# Shaping a minibinder for a bacterial zinc transporter

The surface that the binder covers on this bacterial zinc transporter is mostly one long helical face, where histidines and charged side chains lie among a few hydrophobic ones. The binder is a 63-residue protein with two helices joined by a loop.

Target sequence, possibly a single domain of the transporter: MSHSHTPHSHSHSGAGHSHDEPGAMSFPEKMARLLEHWIAHNEDHAASYRDWAGKAGENHIPEAKALLEEAAEMTGRISEKFERAAGIVKKI

Starting binder: SPSDDAEFERMAALERAAWRRYREAIANDPDFFGSEGALAAERYLREVEAEMDRVIERWLSSN

Structure prediction before any mutation:
């Protein structure tokens, strides 16, 4: 359910729903964010492995191409573990 | 700390941009090792990643 605009009554407050309480991040919050960063980092590395696999194929080195493609796939499987770990930490 | 959190996010975004620049250089330059622009993109990415490692260490150490 959505509202196109907030009546002035309750809101008085004009206090936006985006108002956040300031403070240091807890260990679970930092760990979850670090895992998300590692997933993004893995995506960048895996994409680069595939780019270089393409170059290996263009340079007639198909075994290196295949290994680099495999490395990219394995990196995705590592990220699946990080996603599950982040889910566990976020429930604390 | 909120200022350490902001530094973390700024550097994370910078790293993603450095990766985009690097991957574009690979895609647009079939002779990557002979291109000063592509080699510069790789060097910049390595420097950004090294700085991000230091930022993460500080961020993990902060309260």
């Amino acid at each position: 359910m959505s509202h196109s605009h907030t009546p002035h009554s309750h809101s008085h407050s004009g206090a936006g729903h985006s108002h956040d309480e300031p403070g240091a991040m807890s260990f679970p919050e930092k760990m979850a964010r670090l895992l998300e960063h590692w997933i993004a980092h893995n995506e960048d590395h895996a994409a680069s492995y595939r780019d270089w696999a393409g170059k290996a194929g263009e340079n007639h080195i198909p075994e290196a191409k295949a290994l680099l493609e495999e490395a990219a796939e394995m990196t995705g499987r590592i990220s699946e573990k990080f996603e599950r770990a982040a889910g566990i930490v976020k429930k604390i | 700390s909120p200022s350490d959190d902001a530094e973390f996010e700024r550097m994370a975004a910078l790293e993603r941009a450095a990766w985009r620049r690097y991957r574009e250089a690979i895609a647009n330059d079939p002779d990557f090792f002979g291109s000063e622009g592509a080699l510069a993109a790789e060097r910049y990415l390595r420097e950004v990643e090294a700085e991000m490692d230091r930022v993460i260490e500080r961020w993990l150490s902060s309260n």

However plausible they look, all structures and binding effects here are predictions, not measurements. Each variant makes one or more swaps in the working design, the best binder so far, and is compared with it. Swapped residues always belong to the binder.

## 1. Asp5 to Lys, Phe32 to Tyr

Asp5, in the first helix, rests against target Met25, and loop residue Phe32 against target Trp52. Predicted binding after these swaps is far worse than that of the working design. No reliable pose emerges, and the charge reversal cannot be separated from the added hydroxyl.

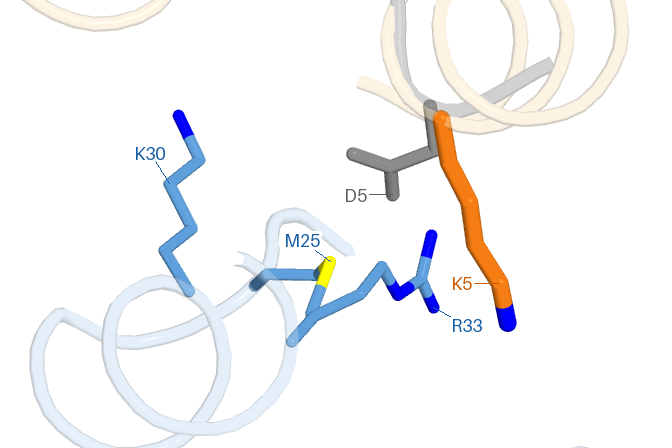
Asp5 to Lys on the earlier pose, with the old side chain gray, the new one orange, and target Met25, Lys30 and Arg33 blue. These views use one predicted model apiece and draw its polar contacts as dashes; some don't hold up in repeat predictions, and the text doesn't count them.

## 2. Trp19 to His, Arg23 to Val

In the first helix, Trp19 lies across target Asp44, His45 and Ser48, while Arg23 touches target Ala47 and forms a salt bridge with target Asp51. With both swaps, binding is likely to be much poorer. The new contacts are uncertain, but a smaller ring, a lost charge or both could be responsible.

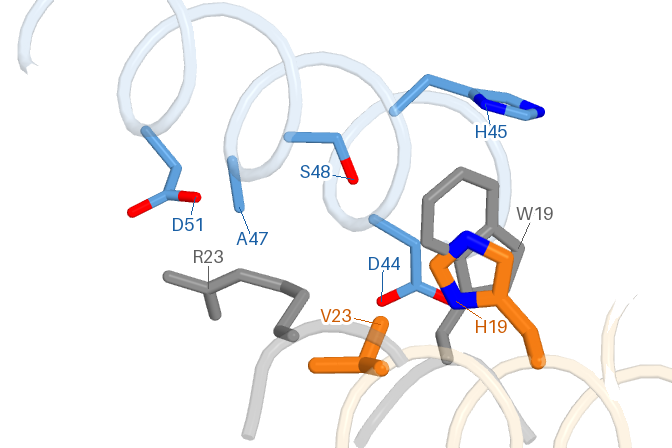
Trp19 to His and Arg23 to Val, with target Asp44, His45, Ala47, Ser48 and Asp51.

## 3. Tyr22 to Trp

Tyr22, in the first helix, hydrogen-bonds to target Trp52. The swap is expected to weaken binding greatly. The binder cannot be placed with confidence, perhaps because tryptophan is bulkier and lacks tyrosine's hydroxyl.

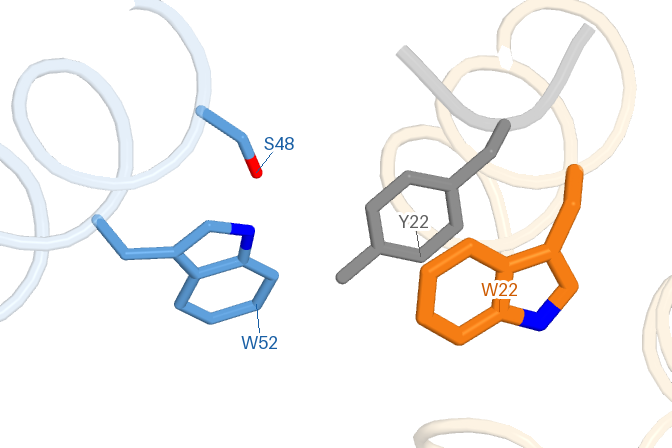
Tyr22 to Trp, with target Ser48 and Trp52.

## 4. Trp59 to Tyr

Trp59, in the second helix, nestles among target Met25, Lys30, Arg33 and Leu34, with a backbone hydrogen bond to that lysine. In this model, tyrosine appears to leave the binder much worse at binding. Tyr59 retains only the contacts with target Lys30, and binder Asp29 loses its backbone hydrogen bond to target Lys55. A single ring probably cannot span the patch that the indole covers.

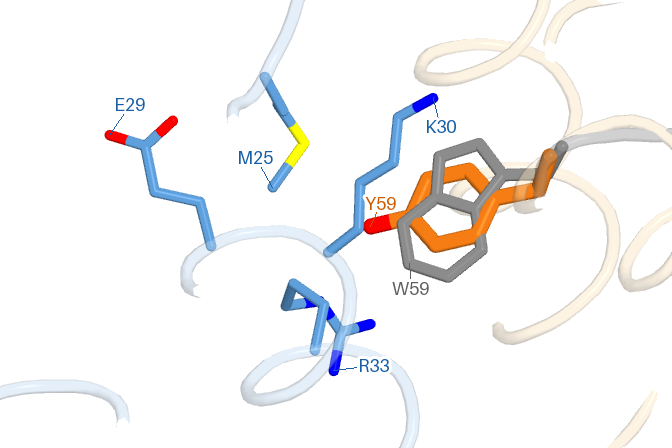
Trp59 to Tyr on the new pose, with target Met25, Glu29, Lys30 and Arg33.

## 5. Trp59 to Ala, Leu60 to Phe

Trp59 covers that same patch, while its neighbour Leu60 only grazes target Leu34. Computed binding after these swaps falls far below that of the working design. No dependable pose results. Losing the indole is the likely cause, although Phe60 may contribute.

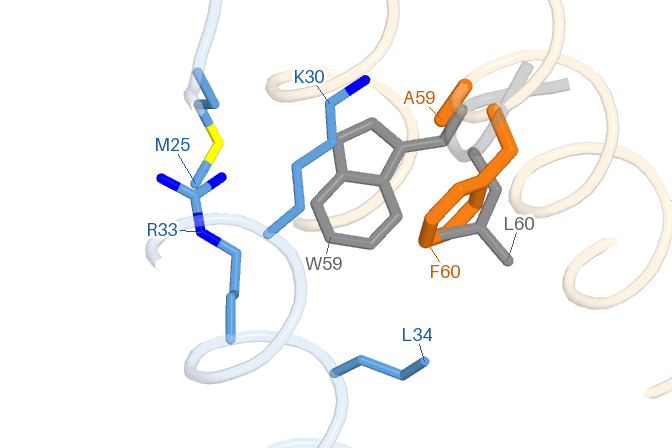
Trp59 to Ala and Leu60 to Phe on the earlier pose, with target Met25, Lys30, Arg33 and Leu34.

## 6. Met52 to Leu

Met52, in the second helix, leans on target His37. If it becomes leucine, binding is likely to be far poorer. The binder's placement is uncertain, but branched leucine may fail to reach the histidine as the longer, flexible methionine does.

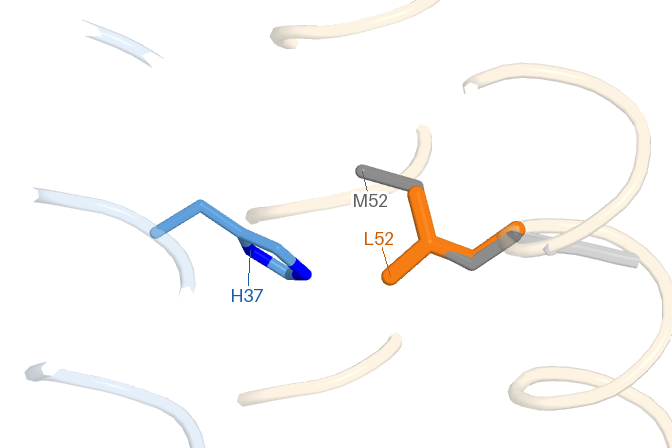
Met52 to Leu on the earlier pose, with target His37.

## 7. Ala27 to Arg, Gly37 to Pro

Neither Ala27 in the first helix nor Gly37 in the second touches the target steadily. Together the swaps are expected to improve binding, and both enter the working design.

Arg27 lies against target Asp51 and forms a salt bridge with it, while Pro37 makes no steady contact. Binder Pro2 gains target Ala24, binder Phe32 gains target Lys55 and Ile61, and binder Trp19 loses target Ser48. The charge pair is a plausible explanation, but proline may also stiffen the binder, so neither earns sole credit.

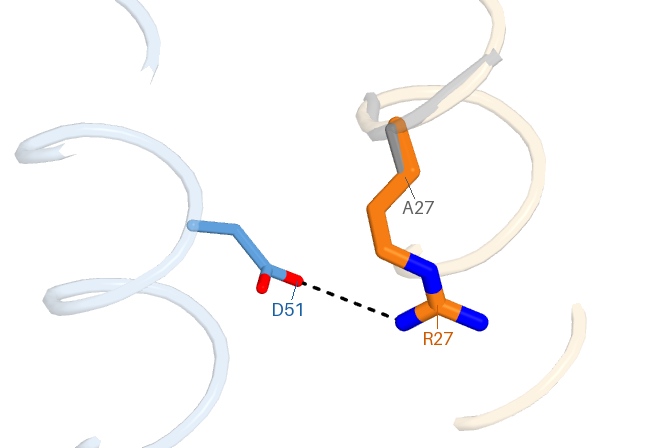
Ala27 to Arg on the new pose, with target Asp51.

## 8. Glu15 to Tyr

Glu15, in the first helix, hydrogen-bonds to target His41 in the starting design but now only brushes it and target His37. In this model, tyrosine appears to make binding far worse. No trustworthy pose is found. The ring may crowd the histidines, or the lost negative charge may matter.

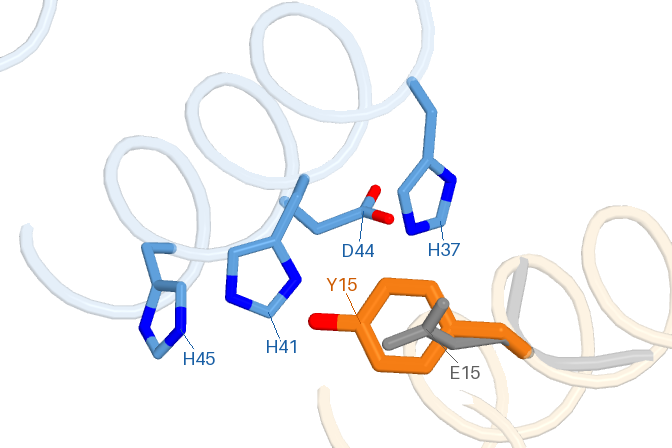
Glu15 to Tyr on the earlier pose, with target His37, His41, Asp44 and His45.

## 9. Tyr22 to Met

Tyr22 still hydrogen-bonds to target Trp52. Predicted binding with methionine is much worse than that of the working design. Met22 merely skims target Ser48, and binder Phe32 loses target Ile61. Both methionine and tryptophan lack the hydroxyl, which suggests that tyrosine's hydrogen bond matters.

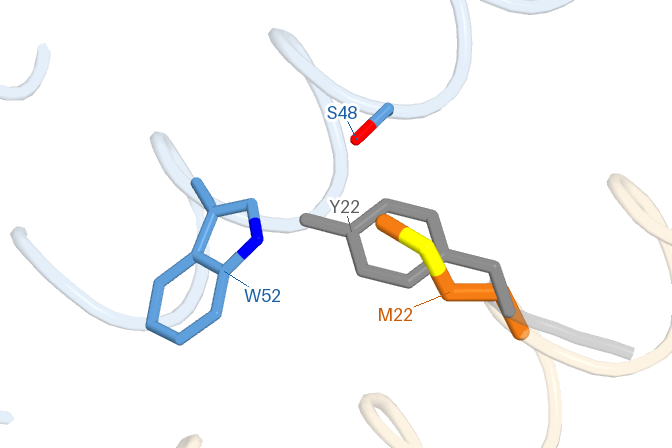
Tyr22 to Met, with target Ser48 and Trp52.

## 10. Trp59 to Ser

Trp59 contacts target Met25, Lys30, Arg33 and Leu34. If serine replaces it, binding is likely to be much poorer. The complex is no longer modelled confidently, presumably because a small polar group cannot cover the hydrocarbon parts of these side chains.

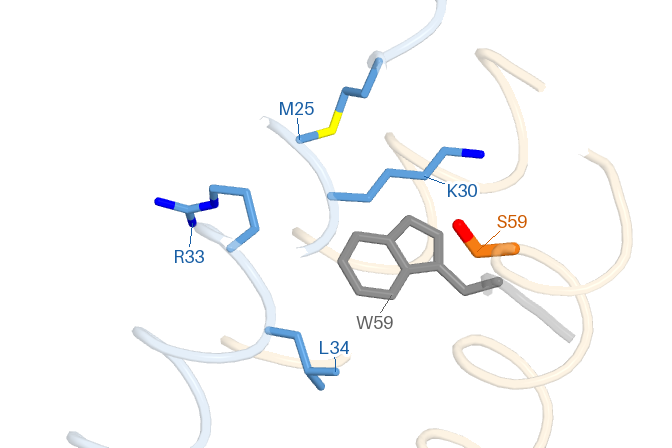
Trp59 to Ser, with target Met25, Lys30, Arg33 and Leu34.

## 11. Asp31 to Glu, Trp59 to Tyr

Loop residue Asp31 lightly touches target Lys55, and Trp59 occupies its patch around target Lys30. The pair is expected to weaken binding sharply. No clear pose emerges. Tyr59 alone is already predicted to be costly, and the longer acid does not appear to compensate.

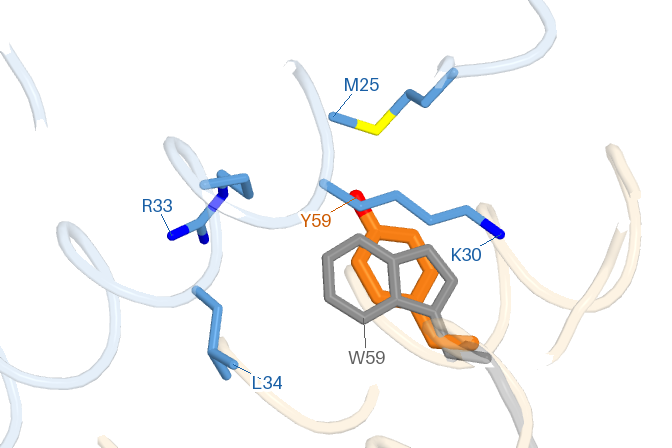
Trp59 to Tyr on the earlier pose, with target Met25, Lys30, Arg33 and Leu34.

## 12. Arg23 to His, Ile26 to Glu

Arg23 now rests on target Ala47. Ile26, a helical turn along, lies against target Trp52 and Lys55, with a backbone hydrogen bond to the latter. In this model, the swaps appear to leave the binder far worse at binding. The pose is unresolved. Placing a charge against tryptophan could be costly, as could shortening the arginine.

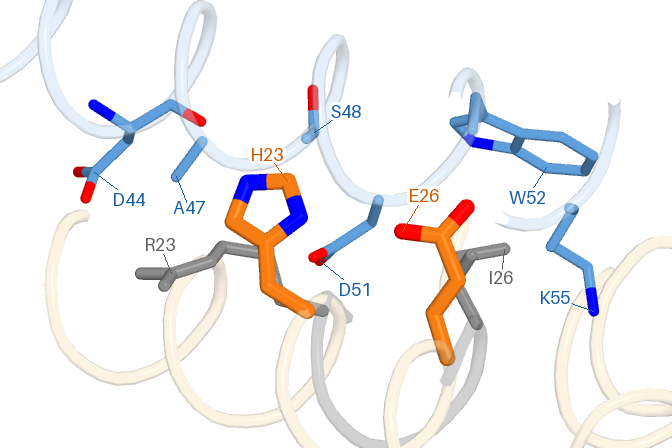
Arg23 to His and Ile26 to Glu on the earlier pose, with target Ala47, Asp51, Trp52 and Lys55.

## 13. Arg23 to Asp, Leu60 to Val

Arg23 meets target Ala47, and Leu60 just reaches target Leu34. Modelled binding after these swaps is far worse than that of the working design. No reliable contacts can be assigned. Asp23 may be repelled by target Asp44 and Asp51, though an effect of Val60 cannot be excluded.

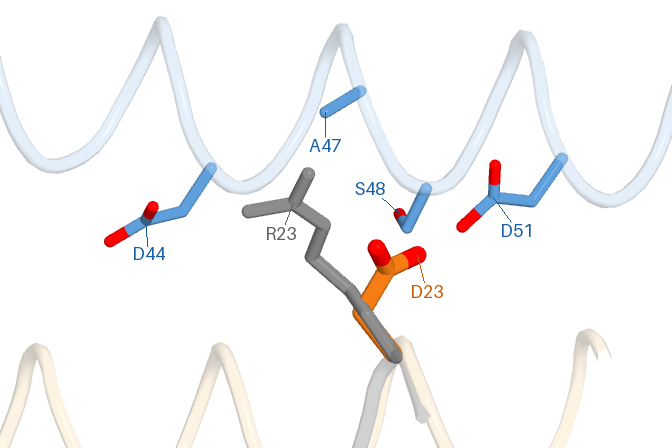
Arg23 to Asp on the earlier pose, with target Asp44, Ala47, Ser48 and Asp51.

## 14. Pro2 to Ile, Trp59 to Gln

Pro2, at the start of the first helix, touches target Ala24, and Trp59 covers the patch that includes target Met25. With both swaps, binding is likely to be much poorer. The binder's position is uncertain. Loss of the indole would fit the other swaps at position 59, but Ile2 is not tested alone.

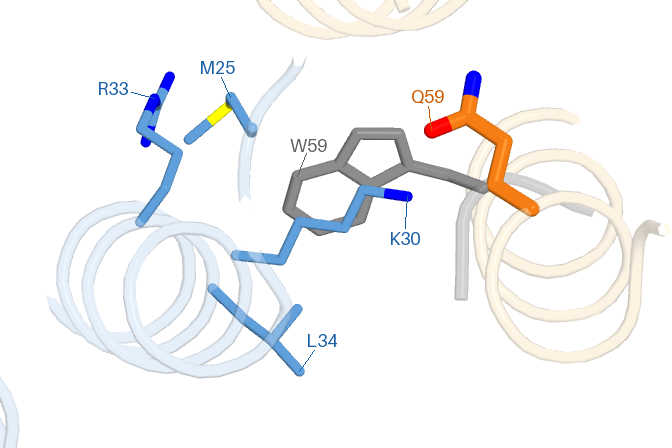
Trp59 to Gln on the earlier pose, with target Met25, Lys30, Arg33 and Leu34.

## 15. Ser62 to Gln, Asn63 to Ile

In the binder's tail, Ser62 makes backbone and side-chain hydrogen bonds with target Lys30, while Asn63 grazes target His8 and Ser9. The swaps are expected to weaken binding.

Ile63 settles against target Phe27 and Lys30, but Gln62 scarcely reaches that lysine. Binder Pro2 loses target Ala24, and binder Asp5 loses a hydrogen bond to the backbone of target Met25. The added hydrophobic contact apparently does not repay these losses.

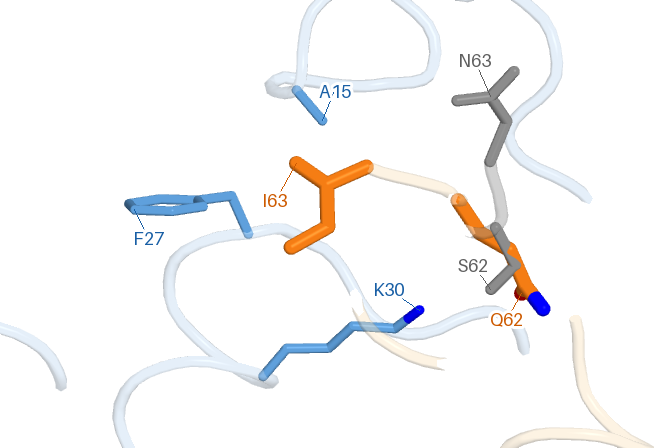
Ser62 to Gln and Asn63 to Ile on the new pose, with target Ala15, Phe27 and Lys30.

## 16. Asp5 to Ala, Glu49 to Arg

Asp5 touches target Met25 and hydrogen-bonds to its backbone, while Glu49, in the second helix, brushes target His41 and His45. In this model, the swaps appear to make binding much worse. No convincing pose results. Removal of a hydrogen-bond acceptor, charge reversal near the histidines or both might explain this.

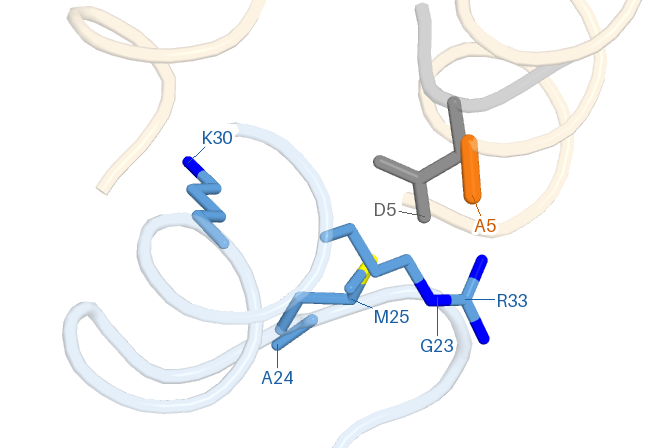
Asp5 to Ala, with target Gly23, Ala24, Met25, Lys30 and Arg33.

## 17. Phe32 to Pro

From the connecting loop, Phe32 contacts target Trp52, Lys55, Ala56, Asn59 and Ile61. Predicted binding with proline is better than that of the working design, and the swap is kept.

Pro32 retains only target Trp52, which binder Phe33 now also touches, and binder Ile56 gains target His37. Binder Pro2 and Ile26 lose their packing against target Ala24 and Lys55 respectively, and binder Asp5 loses its hydrogen bond. These contacts do not readily explain the gain; proline may restrict the loop to a useful shape.

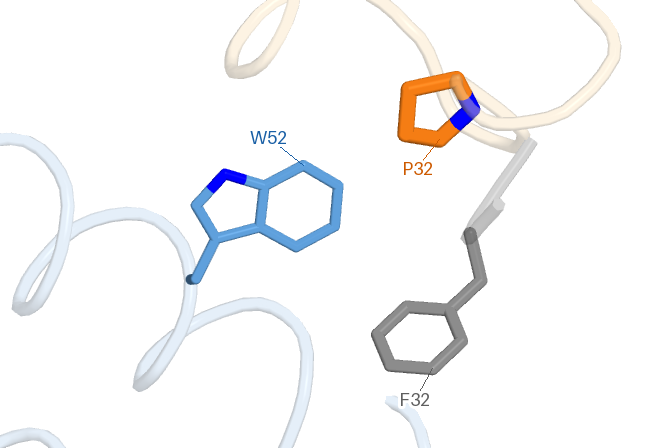
Phe32 to Pro on the new pose, with target Trp52.

## 18. Ala12 to Val

Ala12, in the first helix, makes only glancing contact with target His37. If it becomes valine, binding is likely to be poorer. Val12 just skims target Arg33 and His37, and binder Ile56 loses that histidine. Valine suits helices less well than alanine and seems to offer little packing in return.

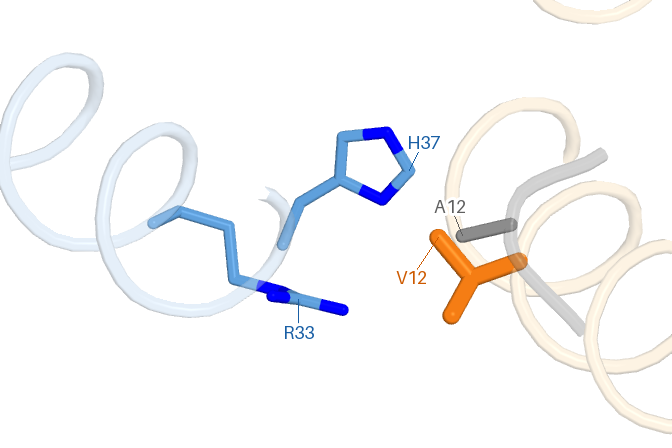
Ala12 to Val, with target Arg33 and His37.

## 19. Asp29 to Ser

Loop residue Asp29 has a backbone hydrogen bond to target Lys55. Serine is expected to improve binding, and it joins the working design. The hydrogen bond persists, and binder Ile26 and Pro32 now both press against that lysine. A smaller, neutral side chain may let the loop settle more snugly.

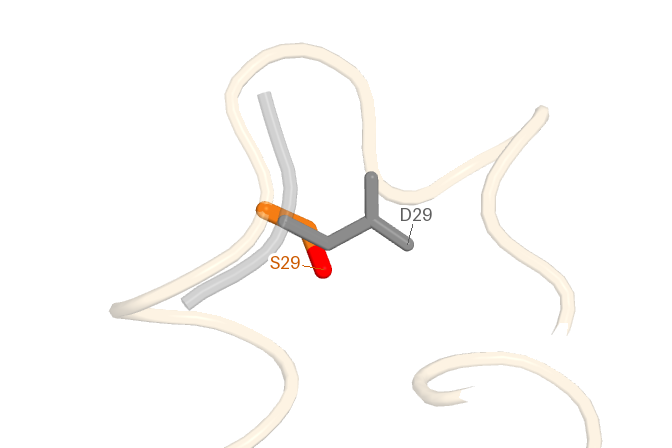
Asp29 to Ser, with no target residue near enough to be drawn.

## What this target wants from a binder

The best design overall carries Ala27 to Arg, Asp29 to Ser, Phe32 to Pro and Gly37 to Pro, and is predicted to bind far better than the starting binder, with a confidently modelled interface.

Final sequence: SPSDDAEFERMAALERAAWRRYREAIRNSPDPFGSEPALAAERYLREVEAEMDRVIERWLSSN

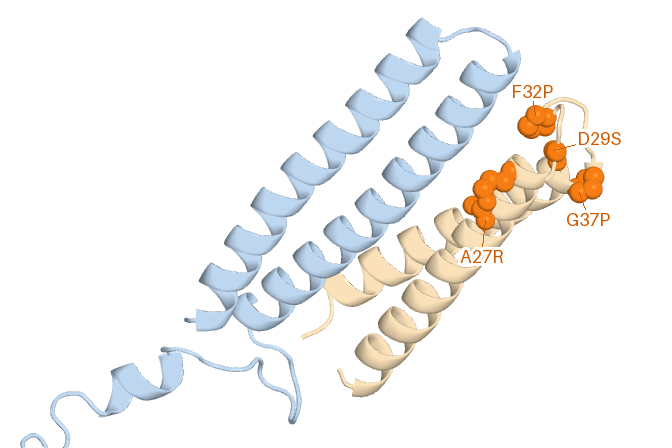
The final complex, with the target pale blue, the binder pale orange and side chains that differ from the start as orange spheres.

At one end of the site, the predictions favor a large indole at binder position 59, covering target Met25, Lys30, Arg33 and Leu34, with small polar Ser62 bonding to the lysine. In the middle, they favor flexible Met52 against target His37, with the binder keeping small Ala12 and acidic Glu15. Binder Phe8 packs against target Arg33 and His37, and binder Glu9 pairs with that arginine, though neither is varied.

Opposite target Glu43, Asp44 and Asp51, the favored design places positive Arg16, Arg23 and Arg27 beside the broad ring of Trp19, although no variant isolates any of these. Around target Trp52 and Lys55, it offers the hydroxyl of Tyr22, hydrophobic Ile26 and a loop containing Ser29, Pro32 and Phe33.

The predictions argue against shrinking binder Trp59, replacing Tyr22 or Met52 even with similar residues, and adding bulk at positions 12 and 15. More tentatively, they disfavor acids at binder positions 23 and 26. All the predicted gains come from swaps in or near the connecting loop, with the main helical contacts left in place.